# Mutating an antibody Fv against a MIP18 family-like domain-containing protein

The target is a MIP18 family-like domain-containing protein: MDKEALKEKIIAALRNVYDPEIPVNVYDLGFIYNIDISDEGKVHILMTLTVPGCPIYHIITRNVAETIKQIEGVKDVEVELTFEPRWSIDKITEEGKKKLRELGYNI

The starting heavy chain (HC) and light chain (LC), each numbered sequentially: VH: QVQLVQSGAEVKKPGASVKVSCKAFGYTFTIYVIHWVRQAPGQGLEWVGWIIPDNGDTKYAQKFQGRVTMTRDTSISTAYMELSRLRSDDTAVYYCARLVRNLYGEFYDVWGQGTMVTVSS VL: DIQMTQSPSSVSASVGDRVTIACRASQDIRGFLNWYQQRPGKAPQLLIYAADRLHSGVPSRFSGSGSGTDFTLTINSLQPEDFATYYCQQTESEPPTFGGGTKLEIK

In silico complex, binder last:
Amino acid sequence: MDKEALKEKIIAALRNVYDPEIPVNVYDLGFIYNIDISDEGKVHILMTLTVPGCPIYHIITRNVAETIKQIEGVKDVEVELTFEPRWSIDKITEEGKKKLRELGYNI
Amino acid sequence: QVQLVQSGAEVKKPGASVKVSCKAFGYTFTIYVIHWVRQAPGQGLEWVGWIIPDNGDTKYAQKFQGRVTMTRDTSISTAYMELSRLRSDDTAVYYCARLVRNLYGEFYDVWGQGTMVTVSS
Amino acid sequence: DIQMTQSPSSVSASVGDRVTIACRASQDIRGFLNWYQQRPGKAPQLLIYAADRLHSGVPSRFSGSGSGTDFTLTINSLQPEDFATYYCQQTESEPPTFGGGTKLEIK
Repeated sequence: MDKEALKEKIIAALRNVYDPEIPVNVYDLGFIYNIDISDEGKVHILMTLTVPGCPIYHIITRNVAETIKQIEGVKDVEVELTFEPRWSIDKITEEGKKKLRELGYNI
Repeated sequence: QVQLVQSGAEVKKPGASVKVSCKAFGYTFTIYVIHWVRQAPGQGLEWVGWIIPDNGDTKYAQKFQGRVTMTRDTSISTAYMELSRLRSDDTAVYYCARLVRNLYGEFYDVWGQGTMVTVSS
Repeated sequence: DIQMTQSPSSVSASVGDRVTIACRASQDIRGFLNWYQQRPGKAPQLLIYAADRLHSGVPSRFSGSGSGTDFTLTINSLQPEDFATYYCQQTESEPPTFGGGTKLEIK
């Protein structure tokens, strides 16, 4: 399989998964630390949130898994949360910052 | 208005258990984590643990592990904290608090009024 | 665990005075520090989050500053309702931990 082509489809799908408290997608918020794809089509997502103990982690991780699982060539999805390194505002993409400024954030 | 209303004061003997309730008003209960914090008389604040109301996941401070159980009933928007094998040094006001997260951080924006638990022989 | 040290433990002041309360973390907490006010017999109330951000409805005479390990709460022109105990709290790392409190008393 073409893992780079699948990775691009995964990234595009992640741009449709939103944080319910911060209305920007999880990719542009800088929550995705790593995307690993096995030869068998198993996808492992290493991701974070703004802070540990976030009440919505189960909603976001489920939505990430469900969205990626719909992509042709994906056999299974595992989503792992980490807080090492801790997320910071510097992880937000330029597109994410643009969207946040449109919402009134000063960044 | 957003409000957390706790059950009334309790007087217990050493070795007993206490269950404190925290009913949420004015917001969607399942969206926000509930933290429990206690304060012994004349002392500071001490974190006990949290519960995620949507799925019931919990985490407890190490000193309470094995003695505290946090539960919730989403049908009545109520969180519970039960502390067992009570000791005199468990005498404190027990607060529930709603955790809010935004881009900049997390904090307790609303607290319950507190529940005094007195443990005496 | 991250230890939070407040100083002073108590302070006597008059209405109209400027008061500064310090909070020190045992390790870098970046800007994840909150300040709470507790009036006698009442639950704590949020004053400041993320080191320097005023919570909605909090009077502008309250301000916060600091980053890393050293943080300050400042109250300009004390009012009678400001006589309370003040607690800092870090949320960088679990468990969240509080300072020992600073009791502000009328002189």

All structures and binding effects here are predicted by computation, not measured.

## HC Arg101 to Lys, LC Arg30 to Glu

Would this double mutant be preferred over the starting sequence for engaging the target?

Result: No, the start is predicted to bind better and remains the parent sequence. Lys keeps the positive charge in CDR-H3, while Glu reverses it in CDR-L1. Neither design docks reliably, and the two effects cannot be separated.

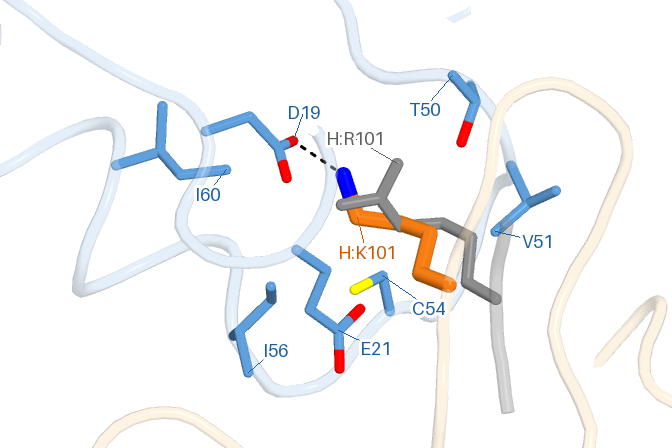
HC Arg101 to Lys, old side chain gray and new orange, with target Asp19, Glu21 and Thr50 in blue. Here and below, any dashes link polar atoms that lie close in one sampled model; a bond that most other predictions lack is treated as absent in the text.

## HC Tyr104 to Ile

Is this mutant a better, worse or equivalent binder?

Result: A worse binder, as modelled. CDR-H3 trades an aromatic ring and hydroxyl for a smaller, branched side chain. Without a dependable pose for either design, contacts cannot explain the loss.

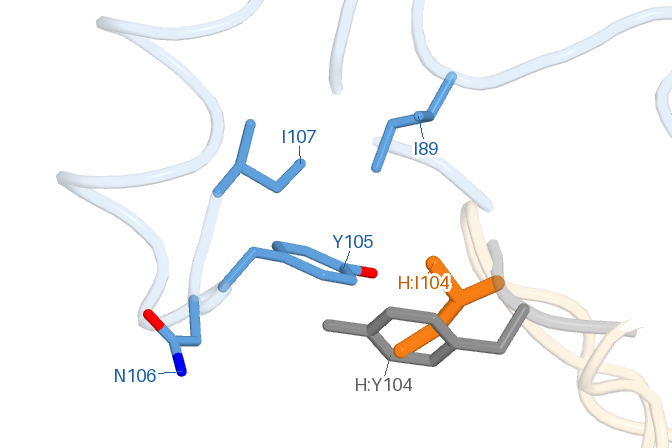
HC Tyr104 to Ile, with target Ile89, Tyr105 and Ile107.

## HC Arg101 to Gln

What verdict would you give this mutation?

Result: Unfavourable; predicted binding goes down. Gln is polar but shorter and uncharged. Both poses are uncertain, so a need for Arg's guanidinium group is only an inference.

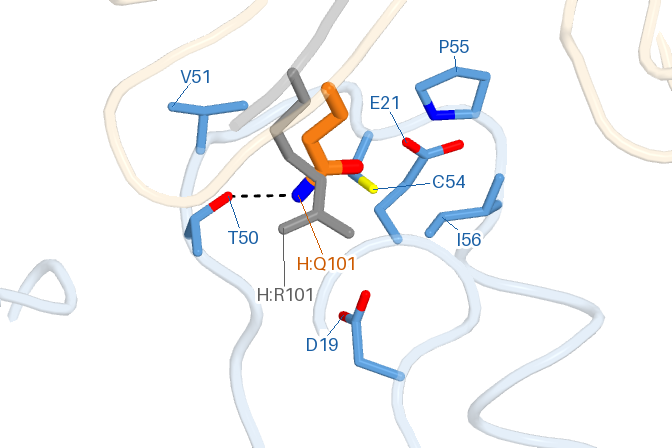
HC Arg101 to Gln, with target Asp19, Glu21 and Thr50.

## HC Ile31 to Leu, HC Leu103 to Tyr

How is binding affected by these mutations?

Result: Negatively, in the prediction. One moves a branch point in CDR-H1, and the other adds aromatic bulk to CDR-H3. With no trustworthy pose, either could be responsible.

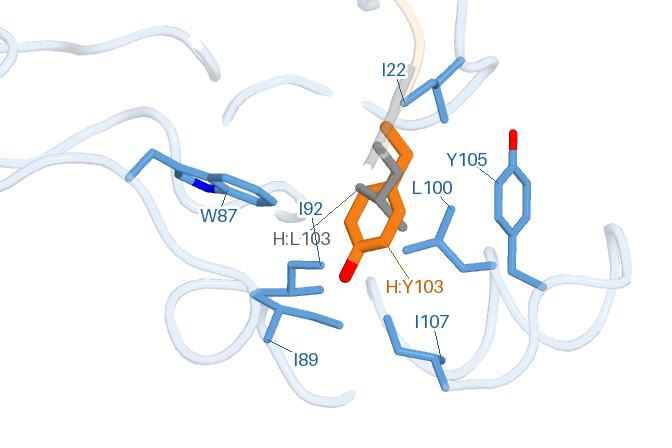
HC Leu103 to Tyr, with target Ile22, Trp87, Leu100 and Tyr105.

## HC Arg101 to Tyr, LC Glu92 to Tyr

Is it correct to say that this mutant outperforms the parent sequence?

Result: No, it is predicted to underperform. Charged residues in CDR-H3 and CDR-L3 both become aromatic, but neither design settles into a pose that would show which change matters.

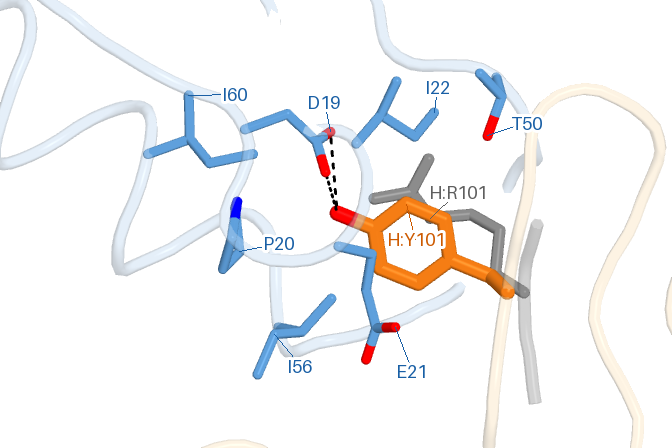
HC Arg101 to Tyr, with target Asp19, Pro20 and Glu21.

## HC Asp57 to Pro

Would this mutation help or hurt the interaction?

Result: It is expected to hurt. Pro removes a charge and restricts the CDR-H2 backbone, perhaps unhelpfully, though there are no reliable contacts to confirm that.

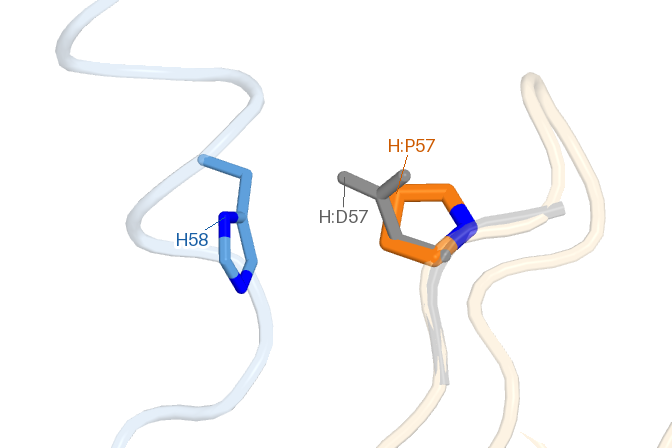
HC Asp57 to Pro, the old binder laid onto the new pose, with target His58.

## HC Glu106 to Ala

Would this mutant be preferred over the parent sequence?

Result: Yes, it is predicted to bind far better, and it becomes the parent sequence. The Fv now adopts a well-defined pose, with Ala106 in CDR-H3 just grazing target Val51. Since Ala contributes so little contact, the gain probably comes from removing a larger, charged group beside a nonpolar patch.

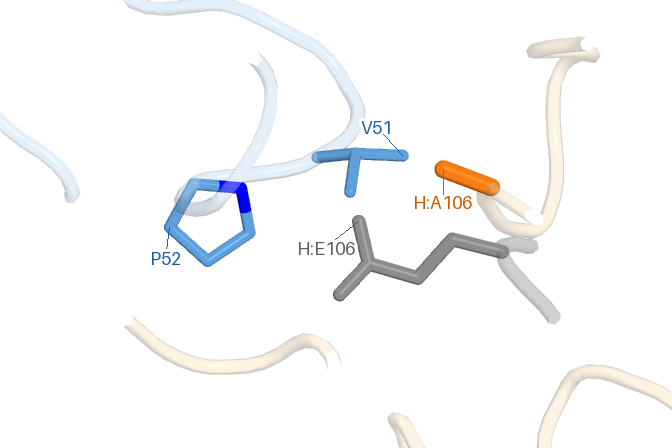
HC Glu106 to Ala, with target Val51 and Pro52.

## HC Leu103 to Asp

Does this mutation give a better, worse or equivalent binder?

Result: A far worse binder, by prediction. Leu103 in CDR-H3 rests against target Ile22 and Tyr105, and with Asp the pose becomes uncertain again. Burying a carboxylate among these hydrophobic groups would likely strip away its water with little in return.

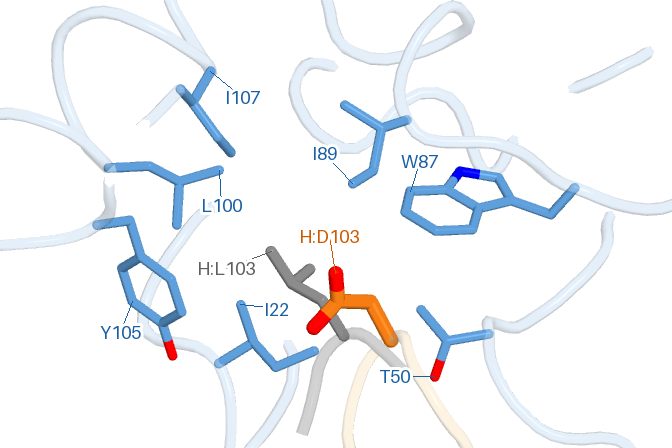
HC Leu103 to Asp, the mutant laid onto the earlier pose, with target Ile22, Trp87 and Tyr105.

## LC Arg30 to Ser

What is your verdict on this mutation?

Result: Favourable; computed binding goes up, and Ser is carried forward. Arg30 in CDR-L1 lies against target Arg86, bringing two positive charges together. Ser keeps the contact, forms a hydrogen bond and presumably relieves the repulsion. Elsewhere, HC Asn102 gains a backbone hydrogen bond to target Thr50.

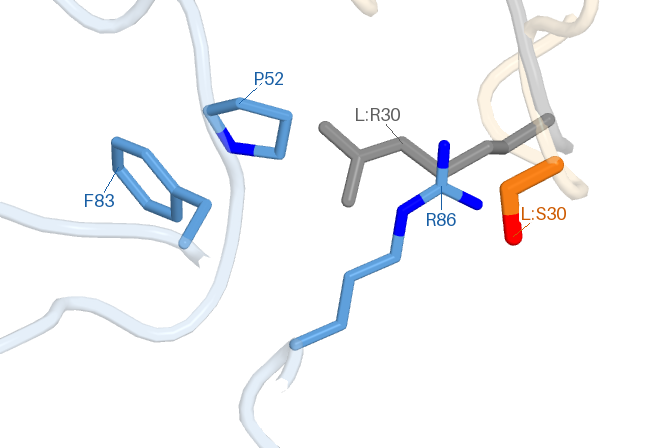
LC Arg30 to Ser, with target Pro52, Phe83 and Arg86.

## HC Asp54 to Gln, HC Tyr108 to Phe

How does this pair affect binding?

Result: Positively, as modelled, and both mutations join the parent sequence. In CDR-H2, Asp54 only brushes target Ile59, whereas Gln packs against it, and a neutral amide plausibly suits that nonpolar helix residue better. Neither Tyr nor Phe at HC 108 in CDR-H3 touches the target consistently.

HC Ile31 also gains contact with target Glu21, and LC Glu92 forms a hydrogen bond with target Gly53, backbone to backbone. Neither mutation can be credited alone.

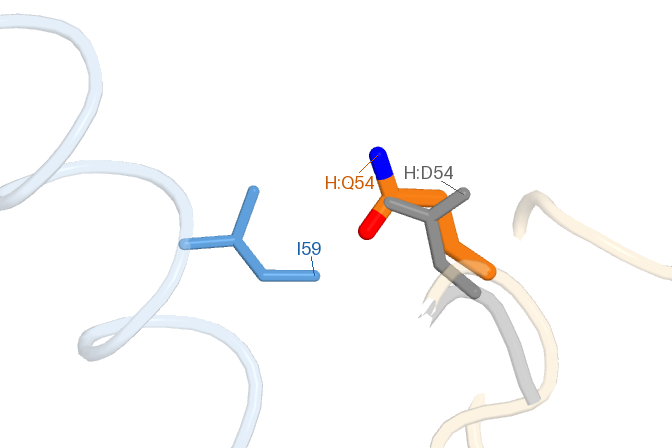
HC Asp54 to Gln, with target Ile59.

## HC Asn102 to Val

Is it fair to say that this mutant outperforms the parent sequence?

Result: No, it underperforms in the prediction. Asn102 in CDR-H3 makes a backbone hydrogen bond to target Thr50, whereas Val only skims Thr50 and Val51. Its beta-branched side chain may shift the loop out of bonding position.

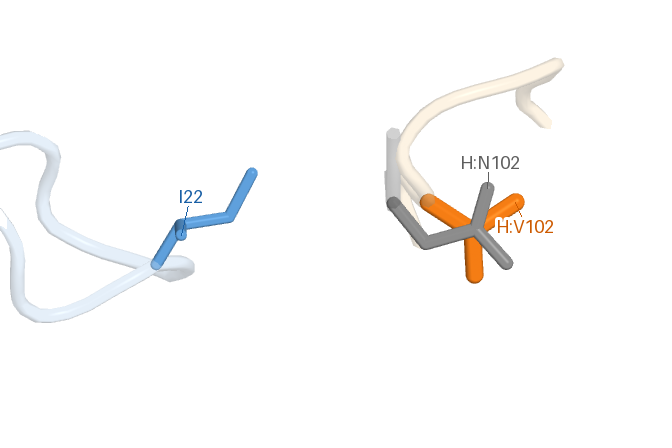
HC Asn102 to Val, with target Ile22.

## HC Gln54 to Asn, HC Val100 to Thr

Would these mutations help or hurt?

Result: Neither, really; predicted binding is similar and the parent sequence stays. Asn still packs against target Ile59, and Thr in CDR-H3, like Val, hardly reaches target Glu21. HC Ile31 gains contact with target Pro20, while LC Glu92 loses its backbone bond to target Gly53, changes that may offset each other.

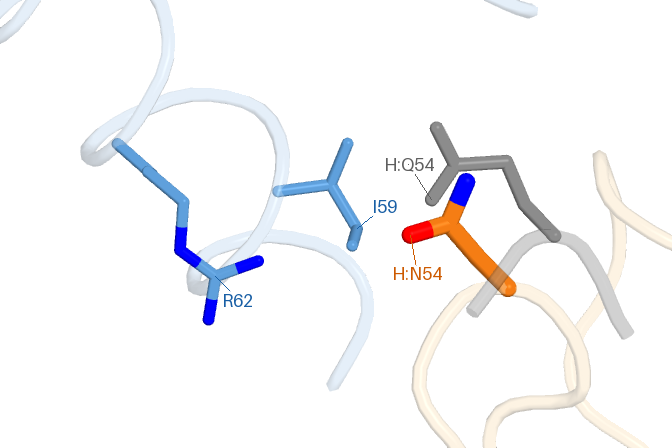
HC Gln54 to Asn, with target Ile59 and Arg62.

## LC Ser93 to Ala

Would you prefer this mutant to the parent sequence for engaging the target?

Result: No; neither is predicted to bind better, so Ser stays. Either residue at this CDR-L3 position only grazes target Gly53, suggesting that the hydroxyl matters little. New packing between HC Leu99 and target Pro55 brings no evident benefit.

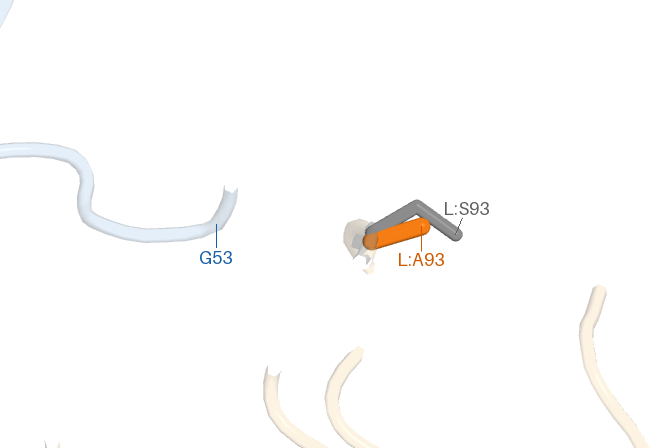
LC Ser93 to Ala, with target Gly53.

## LC Ser30 to Thr

How would you evaluate this mutant: better, worse or equivalent?

Result: Equivalent, as computed, and Ser is retained. Both small, neutral side chains lie against target Arg86, consistent with avoiding repulsion being what counts here. Packing of HC Ile31 with target Glu21 and of LC Glu92 with target Pro52 is lost at no clear cost.

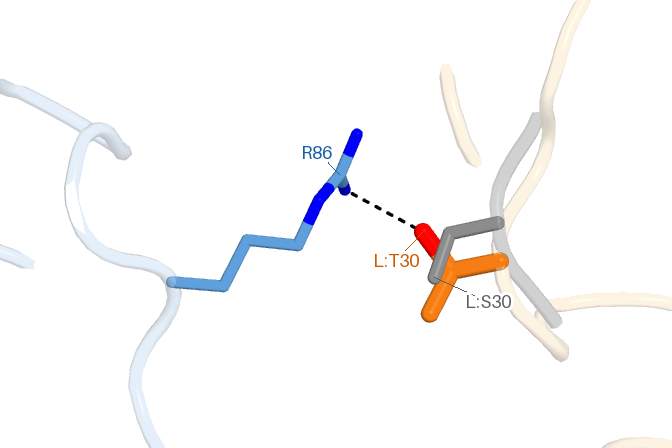
LC Ser30 to Thr, with target Arg86.

## LC Glu92 to Gln

What verdict does this mutation earn?

Result: Neutral; predicted binding is flat, and Glu stays. Glu92 in CDR-L3 packs against target Pro52, bonds to the Gly53 backbone and forms a salt bridge with Arg86, while Gln touches all three only lightly. LC Glu94 also loses its packing with target Gly53, and HC Val33 gains contact with target Ile56. The contacts do not readily explain so little change.

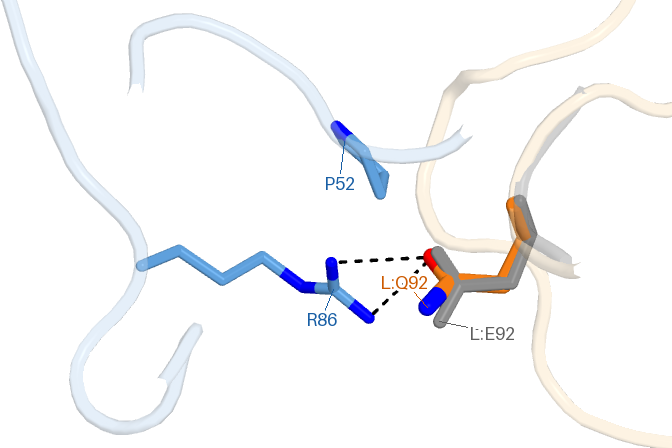
LC Glu92 to Gln, with target Pro52 and Arg86.

## The final sequence and what the target wants

The best design carries HC Asp54 to Gln, HC Glu106 to Ala, HC Tyr108 to Phe and LC Arg30 to Ser. It has a confidently modelled interface and is predicted to bind far better than the start.

Final sequence: VH: QVQLVQSGAEVKKPGASVKVSCKAFGYTFTIYVIHWVRQAPGQGLEWVGWIIPQNGDTKYAQKFQGRVTMTRDTSISTAYMELSRLRSDDTAVYYCARLVRNLYGAFFDVWGQGTMVTVSS VL: DIQMTQSPSSVSASVGDRVTIACRASQDISGFLNWYQQRPGKAPQLLIYAADRLHSGVPSRFSGSGSGTDFTLTINSLQPEDFATYYCQQTESEPPTFGGGTKLEIK

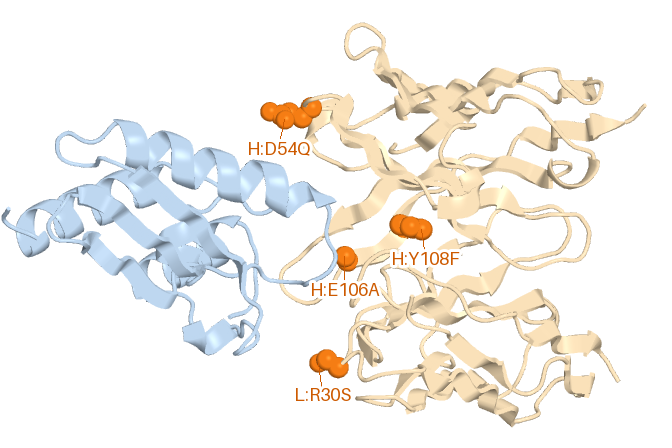
The final complex, target pale blue and binder pale orange, with side chains that differ from the start as orange spheres.

The predictions favor an interface centred on CDR-H3. HC Arg101 forms salt bridges with target Asp19 and Glu21 and a hydrogen bond to Thr50, which may explain why every mutant replacing it fares worse. HC Leu103 supplies a hydrophobic side chain among target Ile22, Trp87, Leu100 and Tyr105. Beside it, Asn is favored at HC 102, with its backbone bond to target Thr50, and aromatic Tyr at HC 104, against target Ile89.

Around this core, nonpolar HC Val33, Trp50 and Ile52 cover target Pro55, and LC Phe32 covers target Val51 and Pro52. HC Ile31 and Tyr32 meet target Glu21. The favored designs have a small Ala at HC 106, a neutral amide at HC 54, and Ser or Thr at LC 30, while LC 92 and 93 tolerate conservative changes.

Above all, the predictions favor avoiding misplaced charge: acidic residues at HC 103 or 106, which face nonpolar target surface, and a positive one at LC 30, beside target Arg86.